# An antibody interface on an Actinomycetes alcohol dehydrogenase

An arginine on a short helix, directly after an aspartate, marks this site on the target, an alcohol dehydrogenase from Actinomycetes. In the starting antibody Fv, both VH and VL reach that arginine.

Target, possibly a single domain: MDGRLCSKVGCAREAVATLTYDYGDQMAALGPLGAANHPHAHDLCAPHADRLSVPAGWLVVRHEALRA

Starting Fv: VH: QVQLLESGGKLVKPGGSLRLSCAASGFSINSGRMIWIRQAPGKGLEWISYINPLVDTIIYADSLMGRFTISRDNAKNSLYLQMNSLRTEDTAVYYCARLEFWDLGDLLFETKETHWGQGTLVTVSS VL: DIVMTQSPLSLPVTPGEPASISCRSSQSLLDDDGDSYLEWYLQKPGQSPQLLIYLASNRASGVPDRFSGSGSGTDFTLKISRVEAEDAGVYYCMQNLQSRHTFGGGTKVEIK

Co-folded model of the target and the binder:
Amino acid sequence: MDGRLCSKVGCAREAVATLTYDYGDQMAALGPLGAANHPHAHDLCAPHADRLSVPAGWLVVRHEALRA
Amino acid sequence: QVQLLESGGKLVKPGGSLRLSCAASGFSINSGRMIWIRQAPGKGLEWISYINPLVDTIIYADSLMGRFTISRDNAKNSLYLQMNSLRTEDTAVYYCARLEFWDLGDLLFETKETHWGQGTLVTVSS
Amino acid sequence: DIVMTQSPLSLPVTPGEPASISCRSSQSLLDDDGDSYLEWYLQKPGQSPQLLIYLASNRASGVPDRFSGSGSGTDFTLKISRVEAEDAGVYYCMQNLQSRHTFGGGTKVEIK
């Protein structure tokens, strides 16, 4: 059964987190895998979640569930 | 406008301590990876520490031997570098930087932006 | 740590002539996503470093097209097709495949 894949072009790793975003409020949130097919969301593997940078000027929210 | 400003560099004696500040404006220090880099006079760049608040990761260069600690103050949008047991070899200009390796541009945005402060000079000498 | 080795250490260049700088890593910088996590920086005299190239071959915003990066895995090259006076400074490669970033020793480009 195919798990959800990382949204980064060329990446074949399974996703572990979901980035959600809202252009109107200029906000982004990174949290556990969310609902499939959510508009305005990208699924990320662990390395790409670590490499994520949110645009300057945006507000960023981190979900506690991503803590080690 | 995005800015990073290091401060707190000064002359200290070997064995002393010093705290550097990195004040950010125009972006959140929680938006992604940030690093401290130093450059000794006449020498190359040396990475010294890394923080990524998105995934709660802090890593230090092994050469620091546990003498430095990063912290942050979200209310002031600032990073700090606490430096203890300073040695003459720690003499350098210290930079904080926001270094993007990829952005959401492959997913959301097209631009890669990297921002460095102007640096603050730490001199460790008797 | 991944060791980054640059050559040459010093590169005097006549304005208008091409320049080429080599960078080699002790481990492959090629990630499973197909990208090589290698960046090039320029530090002009008296300035903070500035990004020129990311992911081995992509020019950063505002960087002139005379700068180009190539290579994959462990061997990388920065080329300047026609060196201009403002290109003087020290060029560094850096790997960011790992959170423990490491820099090359630098290549000083001097305008003759």

Nothing here rests on measured affinity: structures and outcomes alike are computed predictions. Each round modifies the incumbent, the best design so far, and is compared with it. Antibody residues are marked VH or VL, and unmarked residues belong to the target. Numbering runs sequentially along each chain.

## Around the target's helix

Problem 1. What follows from VH Arg33 to Gln, VL Asp31 to Ser and VL Tyr37 to Leu?

Solution. The variant comes out behind in the prediction. All three original residues meet Arg51: VH Arg33 lies against it, VL Tyr37 hydrogen-bonds to it, and VL Asp31 forms salt bridges with it and Arg13. The variant has no reliable pose, so its contacts are unknown.

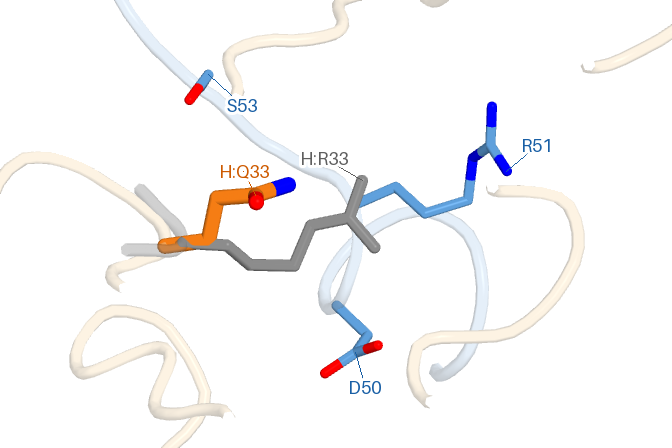
VH Arg33 to Gln, with the old side chain gray, the new one orange, and target Asp50, Arg51 and Ser53 blue. Throughout, dashed lines are the polar contacts of just the one model drawn; the text goes by what most predictions agree on, which may be fewer bonds.

Problem 2. How do VH Val55 to Phe, VL Asp33 to His and VL Tyr37 to Thr fare?

Solution. They are predicted to weaken binding. VH Val55 rests on Ala49 and Asp50, VL Asp33 pairs with Lys8 and Arg51, and VL Tyr37 holds Arg51. Losing an acid beside basic residues may hurt, but the new complex is too uncertain to tell.

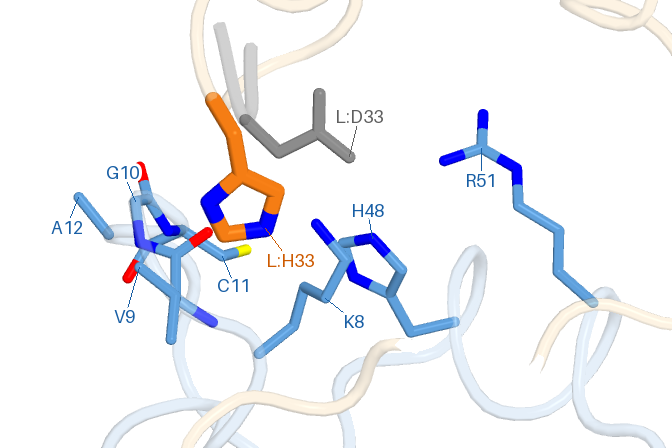
VL Asp33 to His, laid onto the earlier pose, near Lys8, Cys11, His48 and Arg51.

## Along CDR-H3

Problem 3. What does VH Thr114 to Asp do?

Solution. The prediction is essentially level, and the incumbent stays. Neither side chain keeps a steady hold on the target. Shifts elsewhere, including a hydrogen bond from VH Tyr50 to the Asp50 backbone, bring no net advantage.

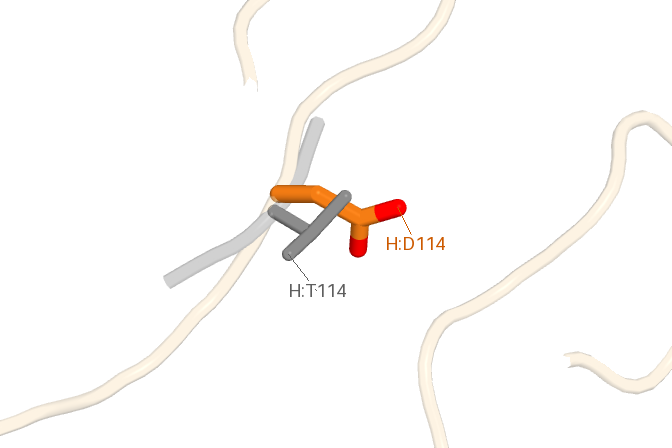
VH Thr114 to Asp, with no target residue close enough to draw.

Problem 4. What if VH Thr114 to Asp accompanies VH Leu99 to Glu, VH Phe101 to Arg and VH Leu104 to Ser?

Solution. This variant comes out far ahead in the prediction and becomes the incumbent. VH positions 99 and 101, previously without steady contacts, now hydrogen-bond to Ser53 through their backbones. VH position 104 moves from Leu52 to His42, and VH Arg33 gains a salt bridge and a hydrogen bond with Asp50, while VH Phe109 leaves Pro55. The backbone bonds suggest that the loop seats differently, though no single substitution can take the credit.

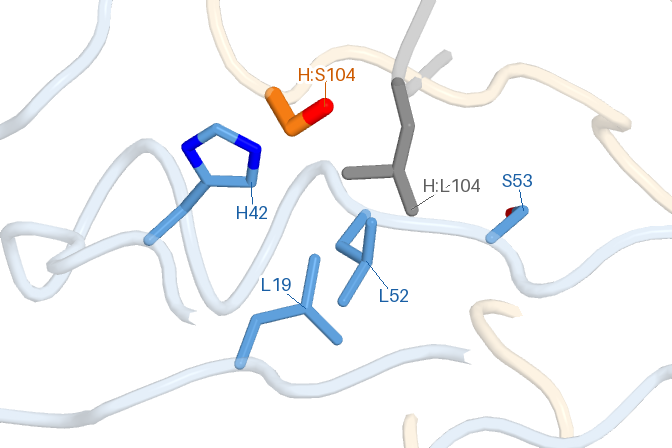
VH Leu104 to Ser, near Leu19, His42, Leu52 and Ser53.

## The Asp50 and Arg51 face

Problem 5. What is the effect of VH Tyr50 to Asn, in CDR-H2?

Solution. Predicted binding weakens. The tyrosine lies against Asp50 and hydrogen-bonds to it, whereas asparagine, probably too short, makes no lasting contact. A new bond from VL Ser99 to Asp50 apparently fails to compensate.

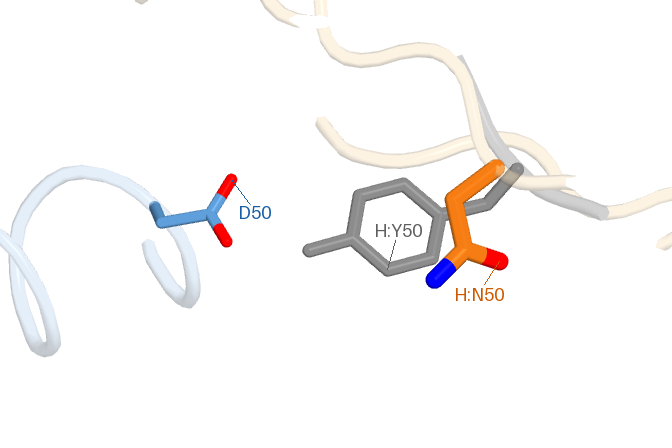
VH Tyr50 to Asn, beside Asp50.

Problem 6. Where do VH Val55 to Ile, VL Tyr37 to His and VL Leu97 to Ile leave the design?

Solution. It falls far behind in the prediction, with no dependable pose. In the incumbent, VH Val55 touches Ala49 and Asp50, VL Tyr37 hydrogen-bonds to His48 and Arg51, and the VL Leu97 backbone bonds to Arg51. These substitutions are chemically modest, which suggests a close fit around the helix.

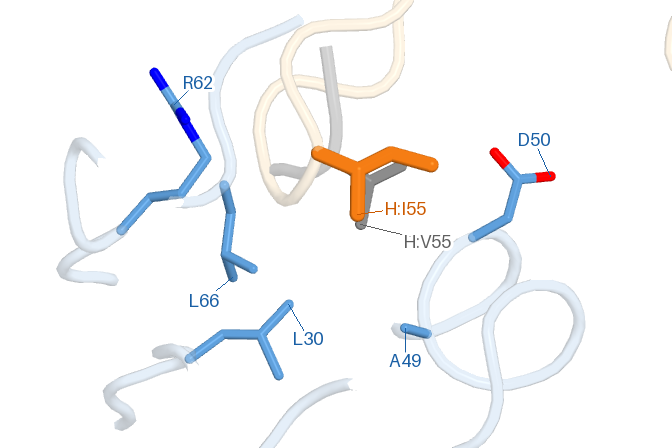
VH Val55 to Ile, near Leu30, Ala49, Asp50 and Arg62.

Problem 7. What comes of VH Arg33 to Lys, VH Pro53 to Glu, VL Asp33 to Ile and VL Leu97 to Asp?

Solution. The set is predicted to weaken binding greatly. It alters residues that meet Asp50, Arg62, Lys8 and Arg51, respectively. Lysine keeps the charge facing Asp50, but isoleucine cannot reproduce the bonds from VL Asp33 to Lys8 and His48. The variant cannot be placed reliably, and the cause stays unresolved.

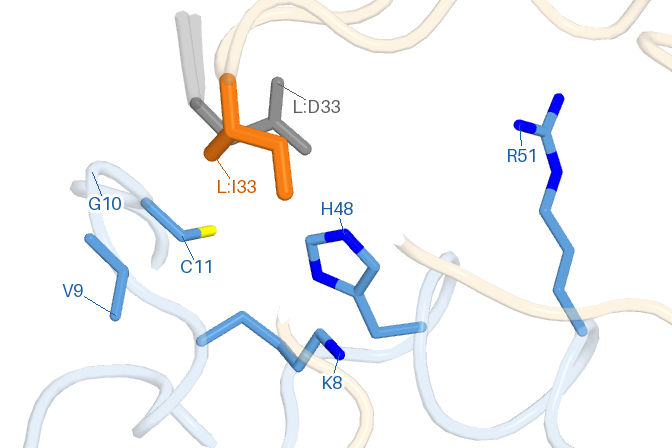
VL Asp33 to Ile, near Lys8, Cys11, His48 and Arg51.

Problem 8. How does the design respond to VH Ser104 to Ile, VL Asp35 to Asn, VL Tyr37 to Gly and VL Asn96 to Ala?

Solution. It comes out far behind in the prediction. VH position 104 trades His42 for Leu19 and Tyr21, and VL position 96 still only grazes Arg51. VL Asn35 lacks the salt bridge to Lys8, while VL Gly37 gives up His48 and Arg51. These polar losses plausibly outweigh the new hydrophobic packing.

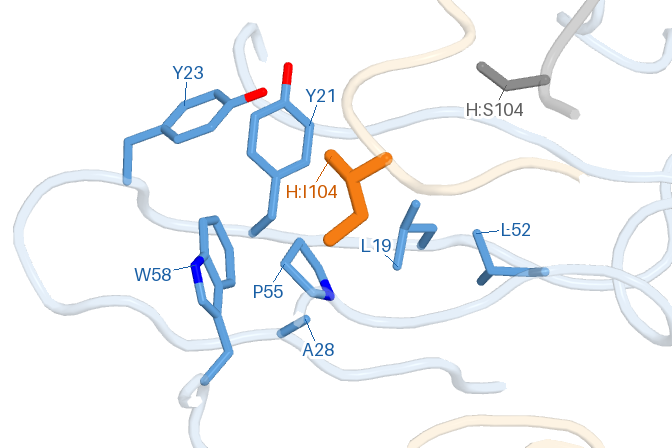
VH Ser104 to Ile, with the old binder laid onto the new pose, near Leu19, Tyr21, Tyr23 and Leu52.

Problem 9. What does VL Asn96 to Val do alone?

Solution. Predicted binding is about unchanged, so the incumbent remains. This CDR-L3 asparagine only brushes Arg51 and valine makes no steady contact, so little seems to be at stake.

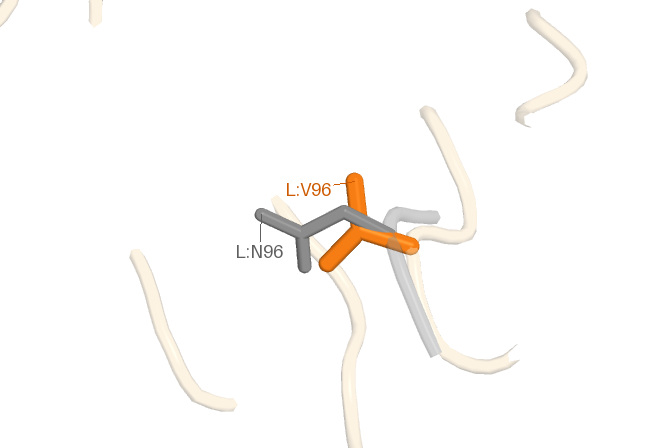
VL Asn96 to Val, with no target residue within drawing range.

Problem 10. What happens with VH Arg33 to Ala, in CDR-H1?

Solution. Binding is predicted to weaken sharply. Arginine lies across Asp50 and Arg51, forms a salt bridge with Asp50 and hydrogen-bonds to its backbone. Alanine offers only a backbone bond to Ser53. The hold on Asp50 appears well worth having a positive charge near Arg51.

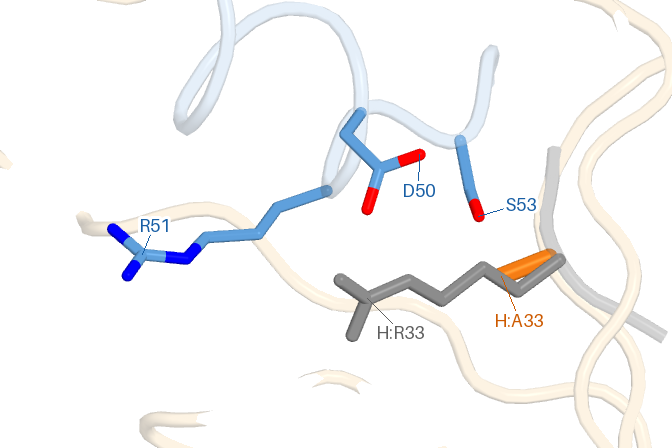
VH Arg33 to Ala, near Asp50, Arg51 and Ser53.

Problem 11. How do VH Pro53 to Ser, VH Asp56 to Asn, VH Glu100 to Gln and VL Tyr37 to Leu perform?

Solution. The prediction puts them far behind and yields no trustworthy pose. In the incumbent, Arg62 takes a backbone bond from VH Pro53 and a salt bridge from VH Asp56, while VH Glu100 only skims the Ser53 loop. Neutralizing VH Asp56 or removing the VL Tyr37 bonds to His48 and Arg51 could each contribute.

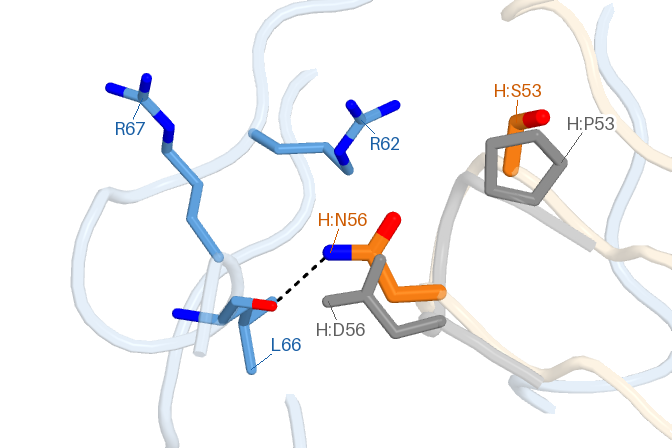
VH Asp56 to Asn and VH Pro53 to Ser, near Arg62, Leu66 and Arg67.

Problem 12. What about VH Arg33 to Asn?

Solution. The variant lands far behind in the prediction. Arginine's contacts with Asp50 and Arg51 give way to a backbone bond to Ser53, and VH Asn52 also loses a hydrogen bond to Asp50. Polarity without length or charge seems insufficient here.

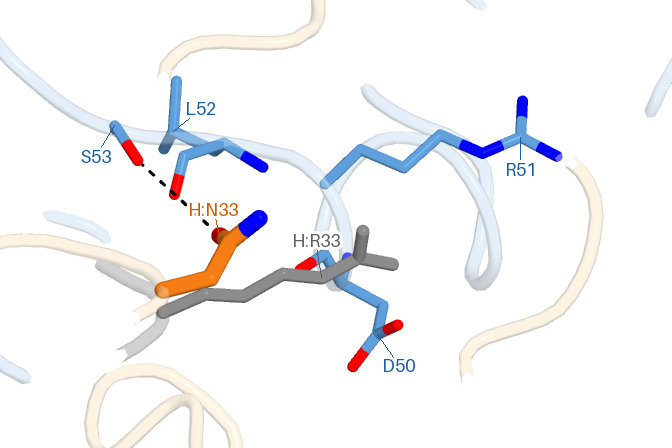
VH Arg33 to Asn, near Asp50, Arg51, Leu52 and Ser53.

## The helix and its neighboring loops

Problem 13. What results from VH Ser31 to Phe, VH Leu54 to Phe, VH Asp56 to Asn and VH Arg101 to Phe?

Solution. Together they are predicted to weaken binding greatly. VH Ser31 and VH Arg101 pair backbone to backbone with Val54 and Ser53, VH Leu54 touches Leu30 and Leu52, and VH Asp56 pairs with Arg62. Bulky rings might disrupt this close approach, but there is no reliable structure to check.

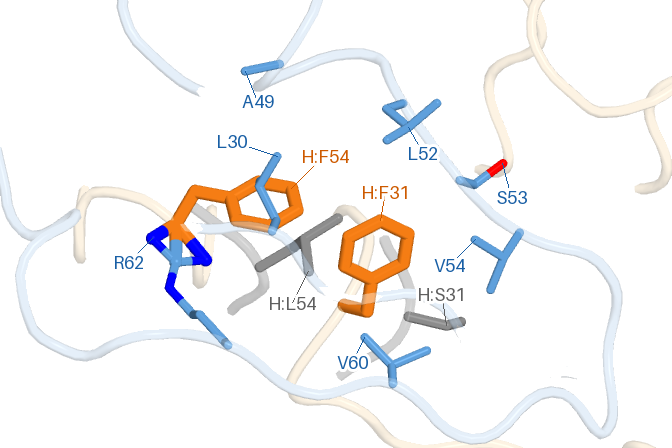
VH Leu54 to Phe and VH Ser31 to Phe, near Leu30, Leu52, Ser53, Val54 and Arg62.

Problem 14. What does a charge reversal, VL Asp35 to Arg, do in CDR-L1?

Solution. It is predicted to strengthen binding and is carried forward. Aspartate forms a salt bridge with Lys8, whereas arginine lies along Lys8 and hydrogen-bonds to the Val9 backbone. VL Asp33 also loses its bridge to Lys8, and VH Arg101 gains a backbone bond to Ser53. Packing and hydrogen bonding may outweigh the repulsion between like charges.

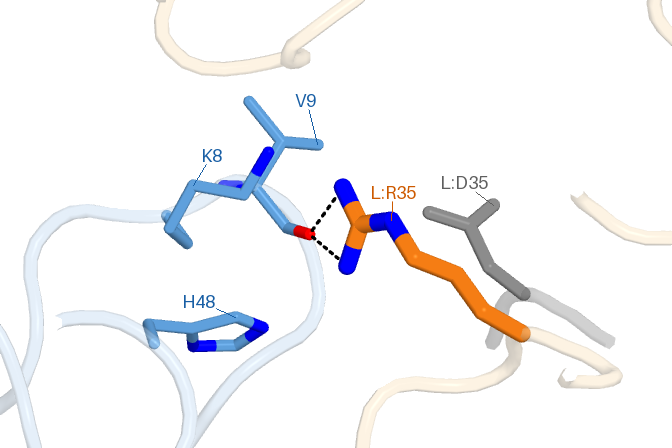
VL Asp35 to Arg, near Lys8, Val9 and His48.

Problem 15. What follows from VH Asp103 to Gly, VH Lys112 to Ala and VL Arg35 to Asp?

Solution. The combination comes out ahead in the prediction and becomes the incumbent. VH Gly103 makes a backbone hydrogen bond to His42 where aspartate has no steady contact, perhaps because glycine lets the loop turn more freely. VH position 112 stays disengaged, and VL Asp35 trades the Val9 bond for its former salt bridge with Lys8. Elsewhere, VH Arg98 and VH Glu100 gain contacts with Ala56. The reversion is not isolated, so it need not be helpful in itself.

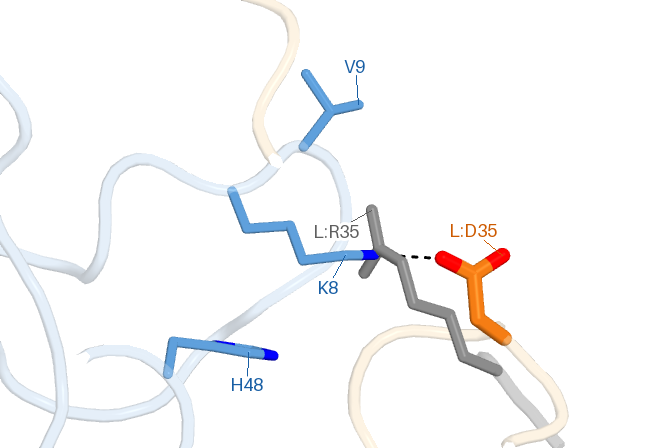
VL Arg35 to Asp, near Lys8, Val9 and His48.

Problem 16. How does VH Arg33 to Tyr fare?

Solution. It comes out far behind in the prediction. Tyrosine still lies against Arg51 and adds a backbone bond to Ser53, but loses arginine's contacts with Asp50. Bulk apparently cannot replace that charge pairing.

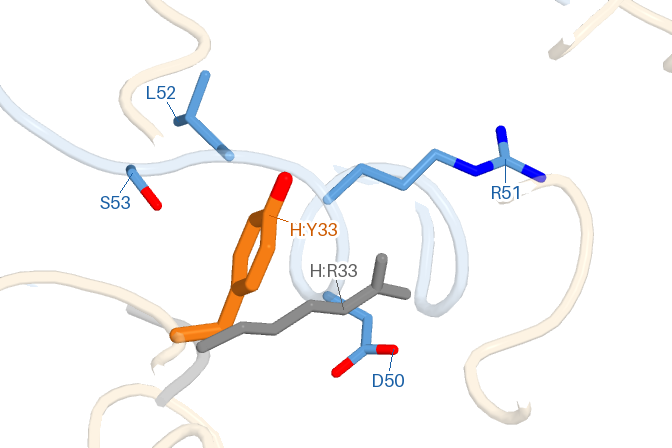
VH Arg33 to Tyr, near Asp50, Arg51, Leu52 and Ser53.

## The whole interface

The best design is the incumbent from round 15, far ahead of the start in the prediction. It carries VH Glu99, VH Arg101, VH Gly103, VH Ser104, VH Ala112 and VH Asp114, all in CDR-H3. VL ends as it begins.

Final Fv: VH: QVQLLESGGKLVKPGGSLRLSCAASGFSINSGRMIWIRQAPGKGLEWISYINPLVDTIIYADSLMGRFTISRDNAKNSLYLQMNSLRTEDTAVYYCAREERWGSGDLLFETAEDHWGQGTLVTVSS VL: DIVMTQSPLSLPVTPGEPASISCRSSQSLLDDDGDSYLEWYLQKPGQSPQLLIYLASNRASGVPDRFSGSGSGTDFTLKISRVEAEDAGVYYCMQNLQSRHTFGGGTKVEIK

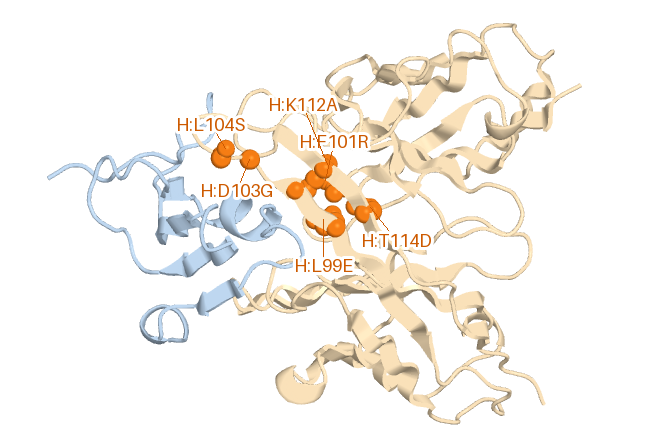
The final complex, with the target pale blue, the binder pale orange, and side chains that differ from the start as orange spheres.

At the helix, the predictions favor a partner for each charge. Asp50 wants the long, positive VH Arg33, where Ala, Asn and Tyr all fall far behind, and the reach of VH Tyr50. Arg51 is met by acidic VL Asp31 and by the ring and hydroxyl of VL Tyr37. Every variant lacking that tyrosine falls behind, though always with other substitutions present.

On the flanks, VH Asp56 pairs with Arg62 and VL Asp33 with Lys8, while VL position 35 accommodates Asp or Arg. In CDR-H3, the favored design has small residues at VH positions 103 and 104 and backbone bonds to Ser53 and His42. Large hydrophobic side chains, VH Trp102, VH Leu108 and VH Phe109, cover the surface around Leu52.

The predictions argue against removing the partners of Asp50 and, less directly, against stripping polar groups from around Arg51 or adding bulky rings beside the Ser53 loop.